# Editing a helical minibinder against a plant eEF1A-type domain

A methionine, flexible and nonpolar, sits in a lysine-rich loop beside the strands of the target, a GTP-eEF1A C-terminal domain-containing protein from flowering plants (Mesangiospermae). The binder has 63 residues and two helices. All structures and effects on binding described here come from a prediction model, and none from an experiment.

Target sequence: MLIMSLHAANPIGAFTEFNAQLQILELLDNAIFTAGYKAVLHIHSVVEECEIVDLIEEIDMKKAKVTDPKKKKSKRKPLFVKNGAVVVCRVQVTNLICIEKFSDFPQLGRFTLRTEGKTIAVGKVVDVPPVGRSTFSA

Starting binder: MNDSDDDDEAIEAAFEAFQEALKEFLELQEAAAGGPPSEEAMEKAEEELIDAFLKLIEVLERN

Here is the predicted structure of the unmutated complex.
Amino acid sequence: MLIMSLHAANPIGAFTEFNAQLQILELLDNAIFTAGYKAVLHIHSVVEECEIVDLIEEIDMKKAKVTDPKKKKSKRKPLFVKNGAVVVCRVQVTNLICIEKFSDFPQLGRFTLRTEGKTIAVGKVVDVPPVGRSTFSA
Amino acid sequence: MNDSDDDDEAIEAAFEAFQEALKEFLELQEAAAGGPPSEEAMEKAEEELIDAFLKLIEVLERN
């Protein structure tokens, strides 16, 4: 009876790659989070194996507060991150999945990563490939 | 010179809320190592953790 955005469930694109902002929780066995890290993606009703293919930027939550305006958002490309880090990374999934940027469709853009049944990261989708492509180009 | 007390307080509050949600989630996850209990409690704690994370990111992006 409500004429609301019930059409939000129409998938618009399917991708095998996306960029995400992740909060790393506790990795198993004091592992290090880096390119090549494998996990299981849980996003809405989808469960897919995935791999981290690139670490783009680390956000230092303790230093994110601006104490020097001229150095407001120093970008650096991390080689690895540890428990508790917030990182922007590129994620690749084994099969095409229906995802969207969190800013466009929160329910299709919020997710968790699990390893051996334990949640090791939470995150949001911040970018997807262009329309008509399932991957960013190389 | 770059102090906005309201922004600093909001960041601190969001960070503390995230840390509390994280602690609660990790305690539940540790207790549920293969156990059947509290599946609903785990789902709720995970949802609250994600909400706290997303709120913290939102507050940080305002600056």

Each step edits the reference, meaning the best binder so far. The first reference is the starting binder, which the model cannot place on the target with confidence.

## Step 1

Glu47→Gln + Phe53→Gly alters two helix 2 residues with no established contacts. Predicted affinity falls, and the edits are dropped. The placement remains uncertain, so contacts offer no explanation, though glycine generally destabilizes helices.

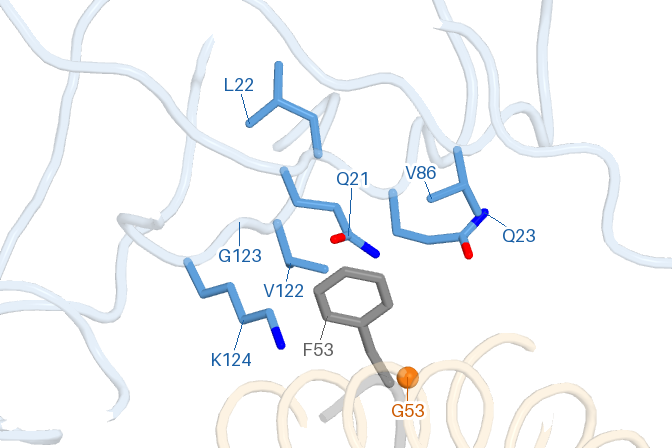
Phe53→Gly near target Gln21, Gln23 and Val122, with the old side chain gray, the new residue orange and the target's residues blue. Dashes in these pictures mark polar contacts in a single prediction; a bond that most other predictions lack is treated as absent in the text.

## Step 2

Phe15→Tyr + Ile50→Met changes one residue in each helix, again without known partners. The modelled interface improves, and this design becomes the reference.

The binder now takes a definite position. Tyr15 rests against the target's loop methionine, Met61, while Met50 lies on target strand residues Arg110, Phe111 and Val122. Unbranched methionine may fit this surface more easily than isoleucine, but either edit could be responsible.

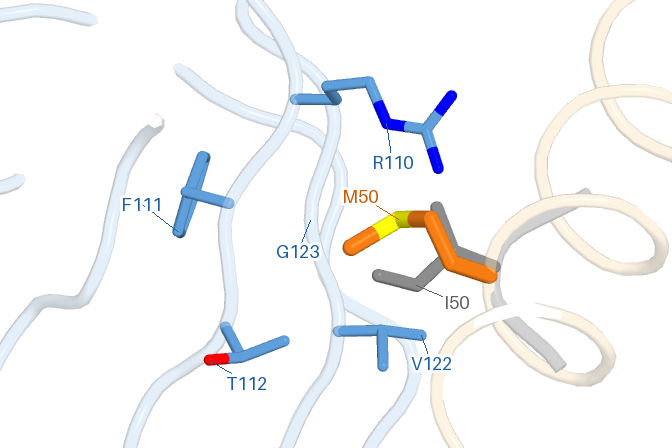
Ile50→Met beside target Arg110, Phe111 and Val122.

## Step 3

Phe25→Val + Leu49→Phe edits a residue on each helix. Both touch target Leu25, and binder Phe25 also meets target Thr119. Computed binding goes down sharply, so the reference stays. No reliable placement survives, perhaps because valine leaves a gap that the new ring on the other helix cannot fill.

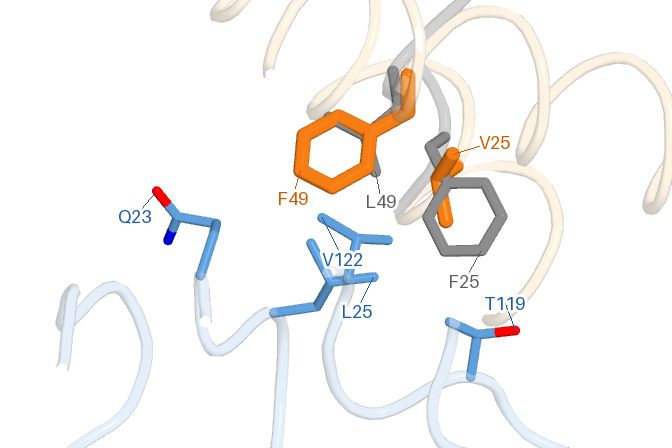
Phe25→Val + Leu49→Phe around target Leu25, Thr119 and Val122.

## Step 4

Asp8→His + Phe25→Asp changes helix 1, where Asp8 has no stable partner and Phe25 covers target Leu25 and Thr119. Predicted affinity falls steeply, and the pair is discarded. The binder's position becomes uncertain. A carboxylate against the target's leucine is a plausible cause, since burying a charge is costly.

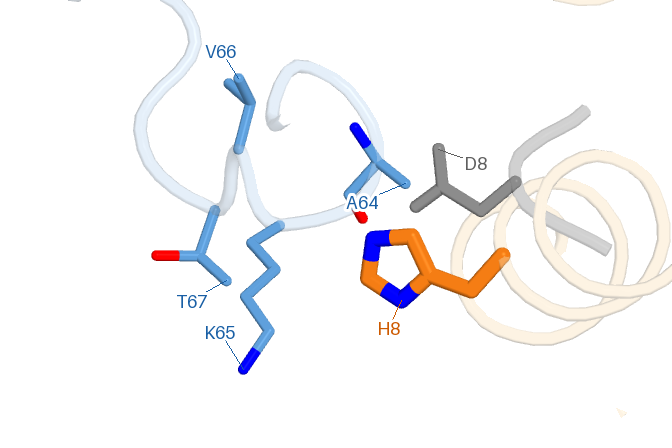
Asp8→His near target Ala64, Lys65 and Thr67.

## Step 5

Leu26→His + Asp51→Gln replaces a helix 1 leucine lying against target Glu26 and a helix 2 aspartate salt-bridged to target Arg110. The modelled interface deteriorates, leaving the reference unchanged. The variant has no dependable placement. Neutral glutamine cannot keep the salt bridge, which may account for part of the loss.

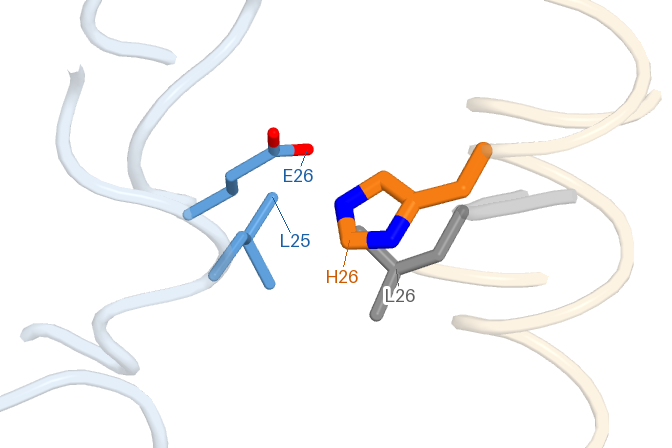
Leu26→His beside target Leu25 and Glu26.

## Step 6

Phe25→Leu + Phe53→Gln exchanges two aromatic residues. The first touches target Leu25 and Thr119, the second target Gln23, Val122 and Gly123. Computed binding goes down, and neither edit is kept. The model no longer settles on a position, possibly because smaller side chains cover the strands less fully than flat rings.

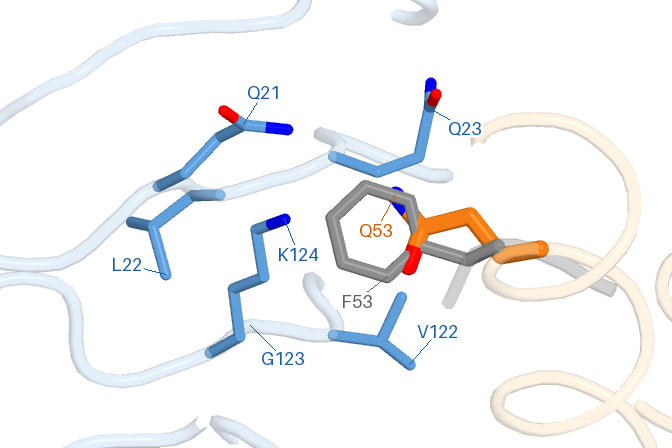
Phe53→Gln over target Gln23, Val122 and Gly123.

## Step 7

Ser4→Tyr + Glu12→Arg alters two early helix 1 residues, neither in lasting contact with the target. Predicted affinity rises, and both edits enter the reference.

Neither new residue finds a steady partner, and binder Glu47 loses its salt bridge to target Arg110. The contacts do not explain the gain.

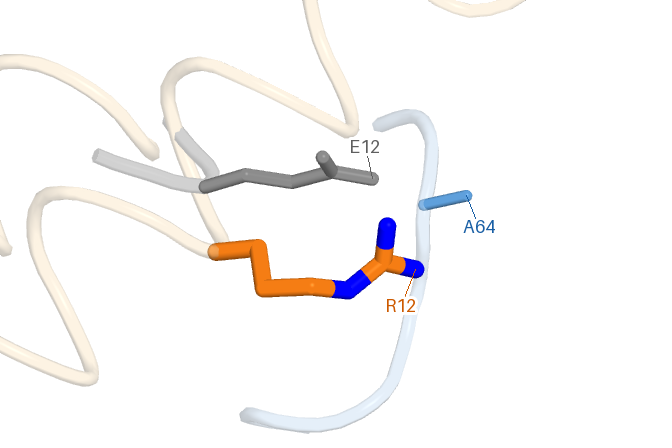
Glu12→Arg with target Ala64.

## Step 8

Glu47→Gln + Phe53→Leu acts on helix 2, where Glu47 only grazes target Arg110 and Phe53 lies across target Gln23, Val122 and Gly123. The modelled interface deteriorates severely, and the reference holds. The binder has no clear position. Because leucine is also nonpolar, the result suggests that the ring's size and shape matter, although Gln47 may contribute.

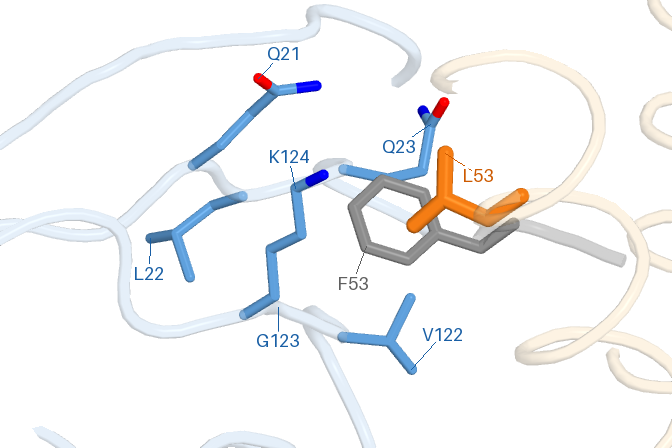
Phe53→Leu over target Gln23, Val122 and Gly123.

## Step 9

Leu60→Met + Asn63→Gln changes a helix 2 residue touching target Met61 and the binder's last residue, which has no regular partner. Computed binding is essentially unchanged, and the edits are not adopted.

Met60 keeps the same contact, and Gln63 hydrogen-bonds to target Lys63. Binder Ile11 now meets target Lys63 and Ala64, and binder Tyr15 also reaches that alanine. Extra contacts with this presumably mobile loop seem to add little.

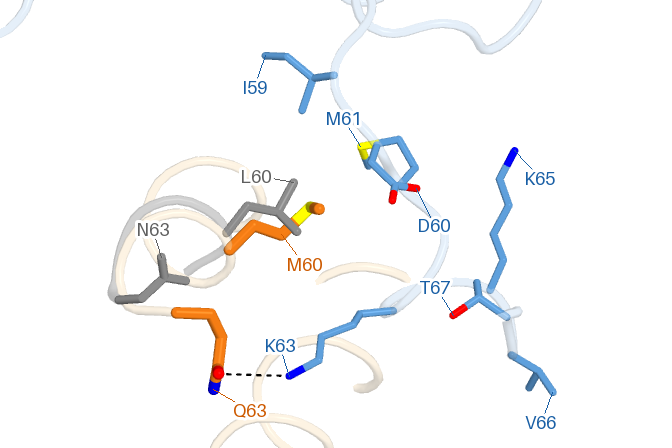
Leu60→Met + Asn63→Gln along target Met61, Lys63 and Lys65.

## Step 10

Leu54→Met + Glu61→Pro edits helix 2. Leu54 sits against target Phe102, Arg110 and Lys124, while binder Glu61 hydrogen-bonds to target Gln21 and pairs with target Lys124. Predicted affinity falls far below that of the reference, which stays. The placement becomes unreliable. Proline may disrupt the end of the helix, or methionine may fit less snugly than leucine.

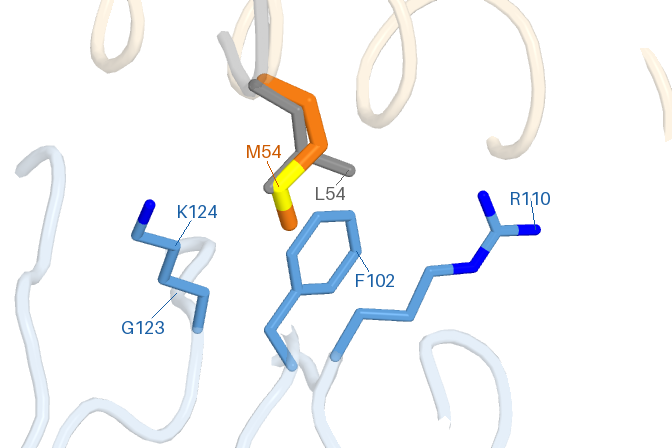
Leu54→Met among target Phe102, Arg110 and Lys124.

## Step 11

Phe18→Trp + Leu22→Ala changes neighbouring turns of helix 1, which touch target Gln23 and Leu25 respectively. Predicted affinity holds about level, so the reference is retained.

Trp18 spans target Gln23, Met61 and Val86, Ala22 has no steady contact, and binder Glu47 regains its salt bridge to target Arg110. The larger ring may offset the packing lost with leucine.

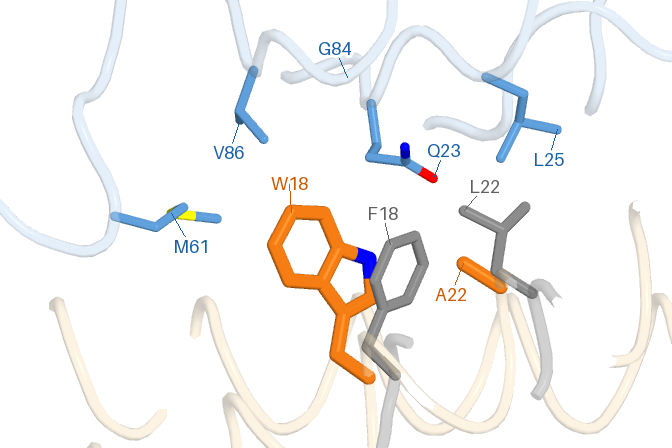
Phe18→Trp + Leu22→Ala near target Gln23, Leu25, Met61 and Val86.

## Step 12

Met50→Leu + Glu61→Gly replaces the helix 2 methionine on target Arg110, Phe111 and Val122, along with the glutamate bonded to target Gln21 and Lys124. Computed binding scarcely moves, and the pair is set aside.

Leu50 keeps target Arg110 and Val122, Gly61 has no stable partner, and binder Arg62 picks up target Ile59. The glutamate's polar bonds appear dispensable, so their loss alone probably does not explain step 10.

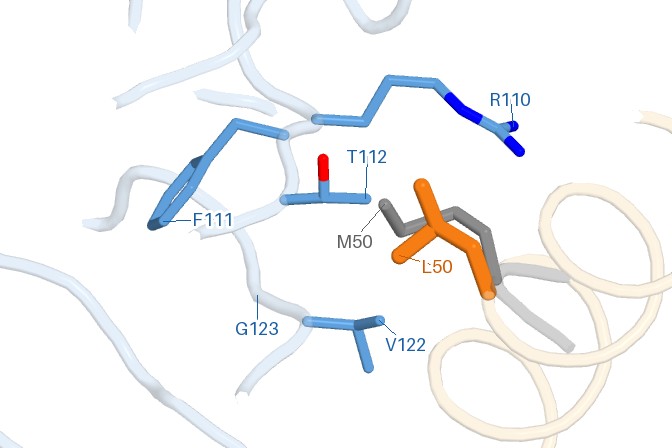
Met50→Leu beside target Arg110, Phe111 and Val122.

## Step 13

Gln29→Tyr + Ile57→Tyr + Glu61→Asn involves both helices. Gln29 leans on target Lys118 and hydrogen-bonds to the backbone of target Thr119. Ile57 touches target Lys124, and Glu61 bonds to that lysine and target Gln21. The modelled interface deteriorates greatly, and all three edits are dropped. No trustworthy placement remains, possibly because the bulky tyrosines crowd the strands.

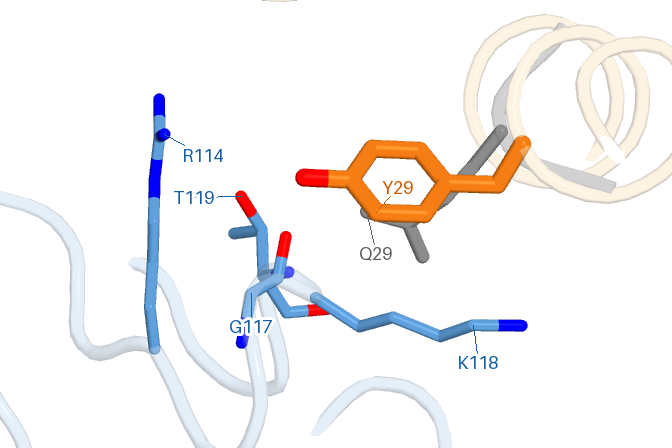
Gln29→Tyr, overlaid on the reference's pose, near target Arg114, Lys118 and Thr119.

## Step 14

Leu22→Tyr + Gln29→Glu alters the helix 1 leucine on target Leu25 and the glutamine at target Lys118 and Thr119. Computed binding goes down, and the reference stands. The binder's position is again unresolved. Glutamate lacks the amide that can donate a hydrogen bond to a backbone carbonyl, and tyrosine may be too large.

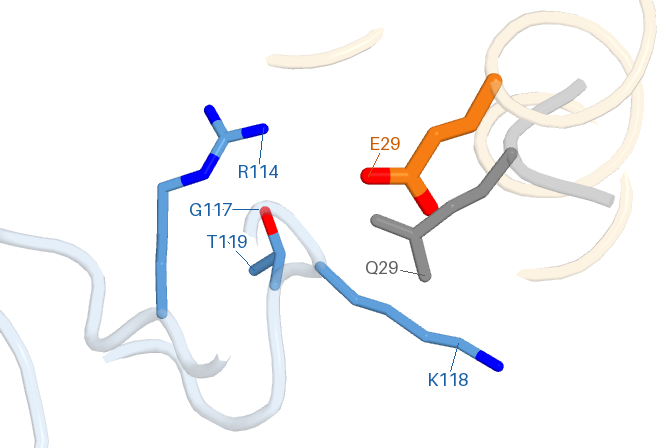
Gln29→Glu near target Arg114, Lys118 and Thr119.

## Step 15

Phe25→Tyr + Phe53→Met edits the helix 1 ring now resting on target Thr119 and the helix 2 ring on target Gln23, Val122 and Gly123. Predicted affinity falls heavily, and the edits are rejected. Even these mild substitutions leave no convincing placement. Phenylalanine seems preferred at one or both positions, though neither is changed alone.

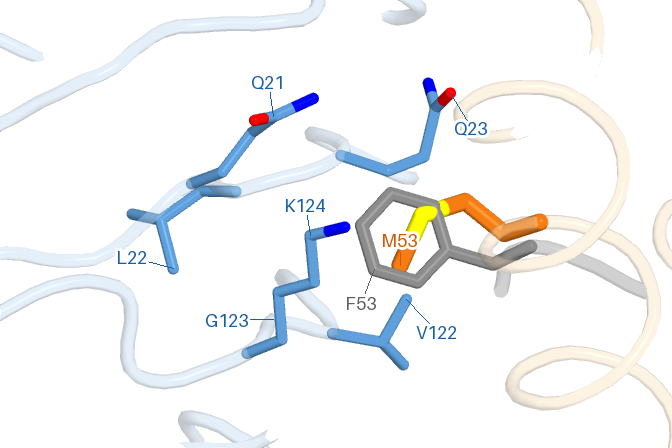
Phe53→Met over target Gln23, Val122 and Gly123.

## Step 16

Asp8→Ile + Asn63→Tyr changes a helix 1 aspartate that brushes target Ala64 and Lys65, together with the unpartnered terminal asparagine. The modelled interface deteriorates, so the reference remains.

Ile8 just reaches target Thr67, and Tyr63 rests on target Pro69. Removing a negative charge near the lysine-rich loop may cost more than this packing returns.

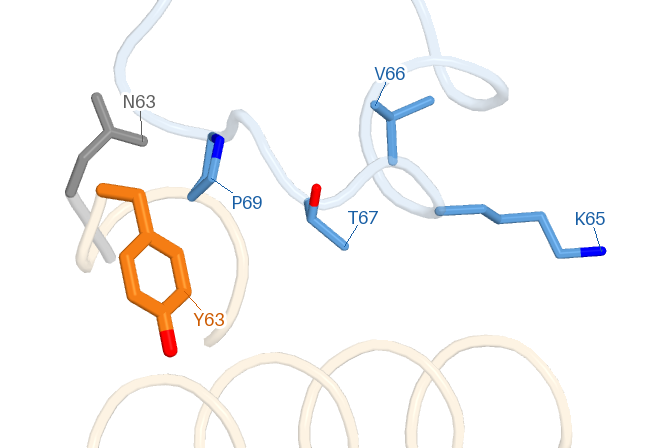
Asn63→Tyr near target Lys65, Thr67 and Pro69.

## Step 17

Glu30→Arg + Leu49→Val replaces a helix 1 glutamate without a steady partner and a helix 2 leucine touching target Leu25 and Val122. Computed binding goes up, making this the reference.

Arg30 forms a salt bridge with target Glu26, while Val49 keeps both of leucine's contacts. Turning a like charge into an opposite one is the likelier cause, although the edits are not separated.

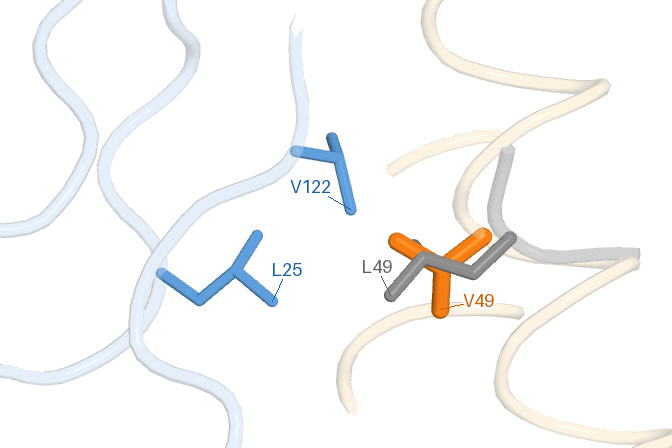
Leu49→Val beside target Leu25 and Val122.

## Step 18

Leu22→Thr + Leu56→Ile exchanges the helix 1 leucine on target Leu25 and a helix 2 leucine on target Met61. Predicted affinity falls sharply, and neither edit is carried forward.

Thr22 hardly reaches target Leu25, Ile56 still meets target Met61, and binder Glu61 loses its hydrogen bond to target Gln21. Shrinking residue 22 with nothing to fill the space may loosen the packing, and isoleucine's branch near the backbone may suit position 56 poorly.

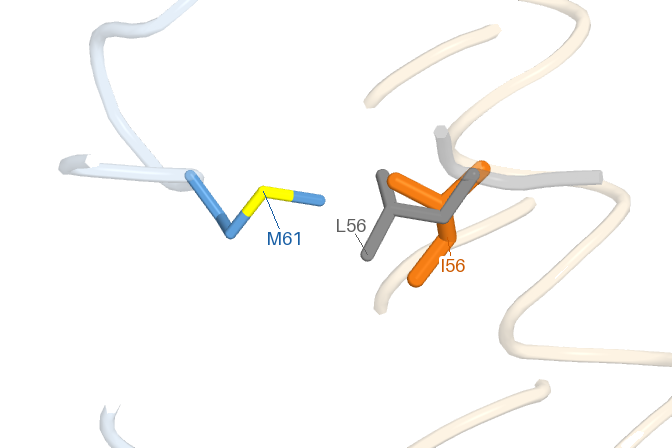
Leu56→Ile beside target Met61.

## Step 19

Phe18→Trp + Leu22→Thr + Ile57→Leu spans both helices. Phe18 touches target Gln23 and Leu25, binder Leu22 touches target Leu25, and Ile57 meets target Lys124. The modelled interface improves, and all three edits join the reference.

Trp18 and Thr22 both hydrogen-bond to target Gln23, and the tryptophan also covers target Met61 and Val86. Leu57 lies against target Gln21 and Met61. Nearby, binder Leu26 shifts from target Glu26 to target Leu25, which binder Val49 releases, and binder Phe53 trades target Gly123 for Met61.

Trp18 was part of a neutral pair in step 11, and Thr22 part of a large predicted loss in step 18. They may work together around the target's glutamine, although Leu57 could also supply the gain.

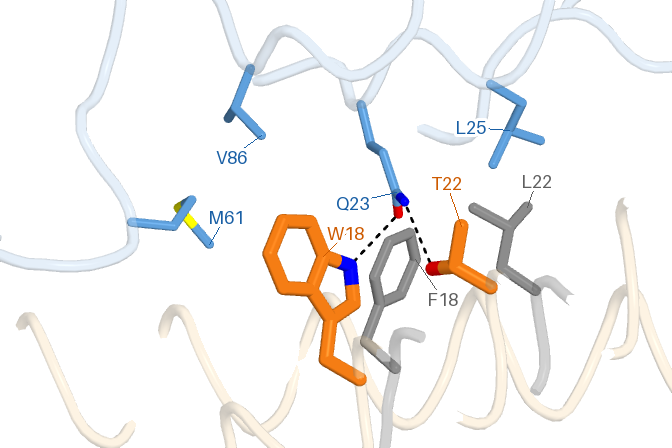
Phe18→Trp + Leu22→Thr near target Gln23, Leu25, Met61 and Val86.

## The final design

The design from step 19 is the best overall, with a confidently modelled interface and predicted affinity far above the start. It carries Ser4→Tyr + Glu12→Arg + Phe15→Tyr + Phe18→Trp + Leu22→Thr + Glu30→Arg + Leu49→Val + Ile50→Met + Ile57→Leu.

Final binder: MNDYDDDDEAIRAAYEAWQEATKEFLELQRAAAGGPPSEEAMEKAEEEVMDAFLKLLEVLERN

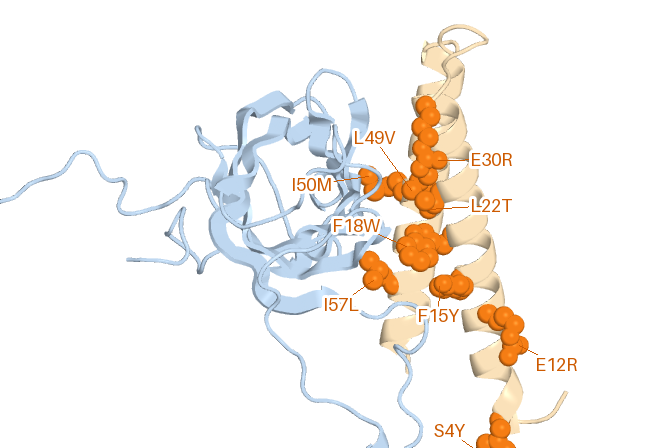
The final complex, with the target pale blue, the binder pale orange and side chains that differ from the start as orange spheres.

## What this target wants from a binder

The predictions favor a nonpolar face laid across the target's strands, though edits made in groups leave each single preference an inference. Binder Phe53 is central, reaching target Gln21, Leu22, Gln23, Met61, Val86 and Val122. Binder Phe25 covers target Leu25 and Thr119, while binder Leu54 and a methionine or leucine at position 50 sit by target Arg110. Binder Tyr15, Trp18, Leu56, Leu57 and Leu60 gather around target Met61.

Around this core, the predictions favor matched polar partners: binder Trp18 with Thr22 for target Gln23, binder Gln29 for the backbone of target Thr119, binder Arg30 for target Glu26, and binder Asp51 for target Arg110.

They disfavor designs that replace binder Phe25 or Phe53, or that carry tyrosine at 22, 29 or 57, isoleucine at 56 or proline at 61. Designs that add loop contacts from the binder's last residue show no gain in computed binding.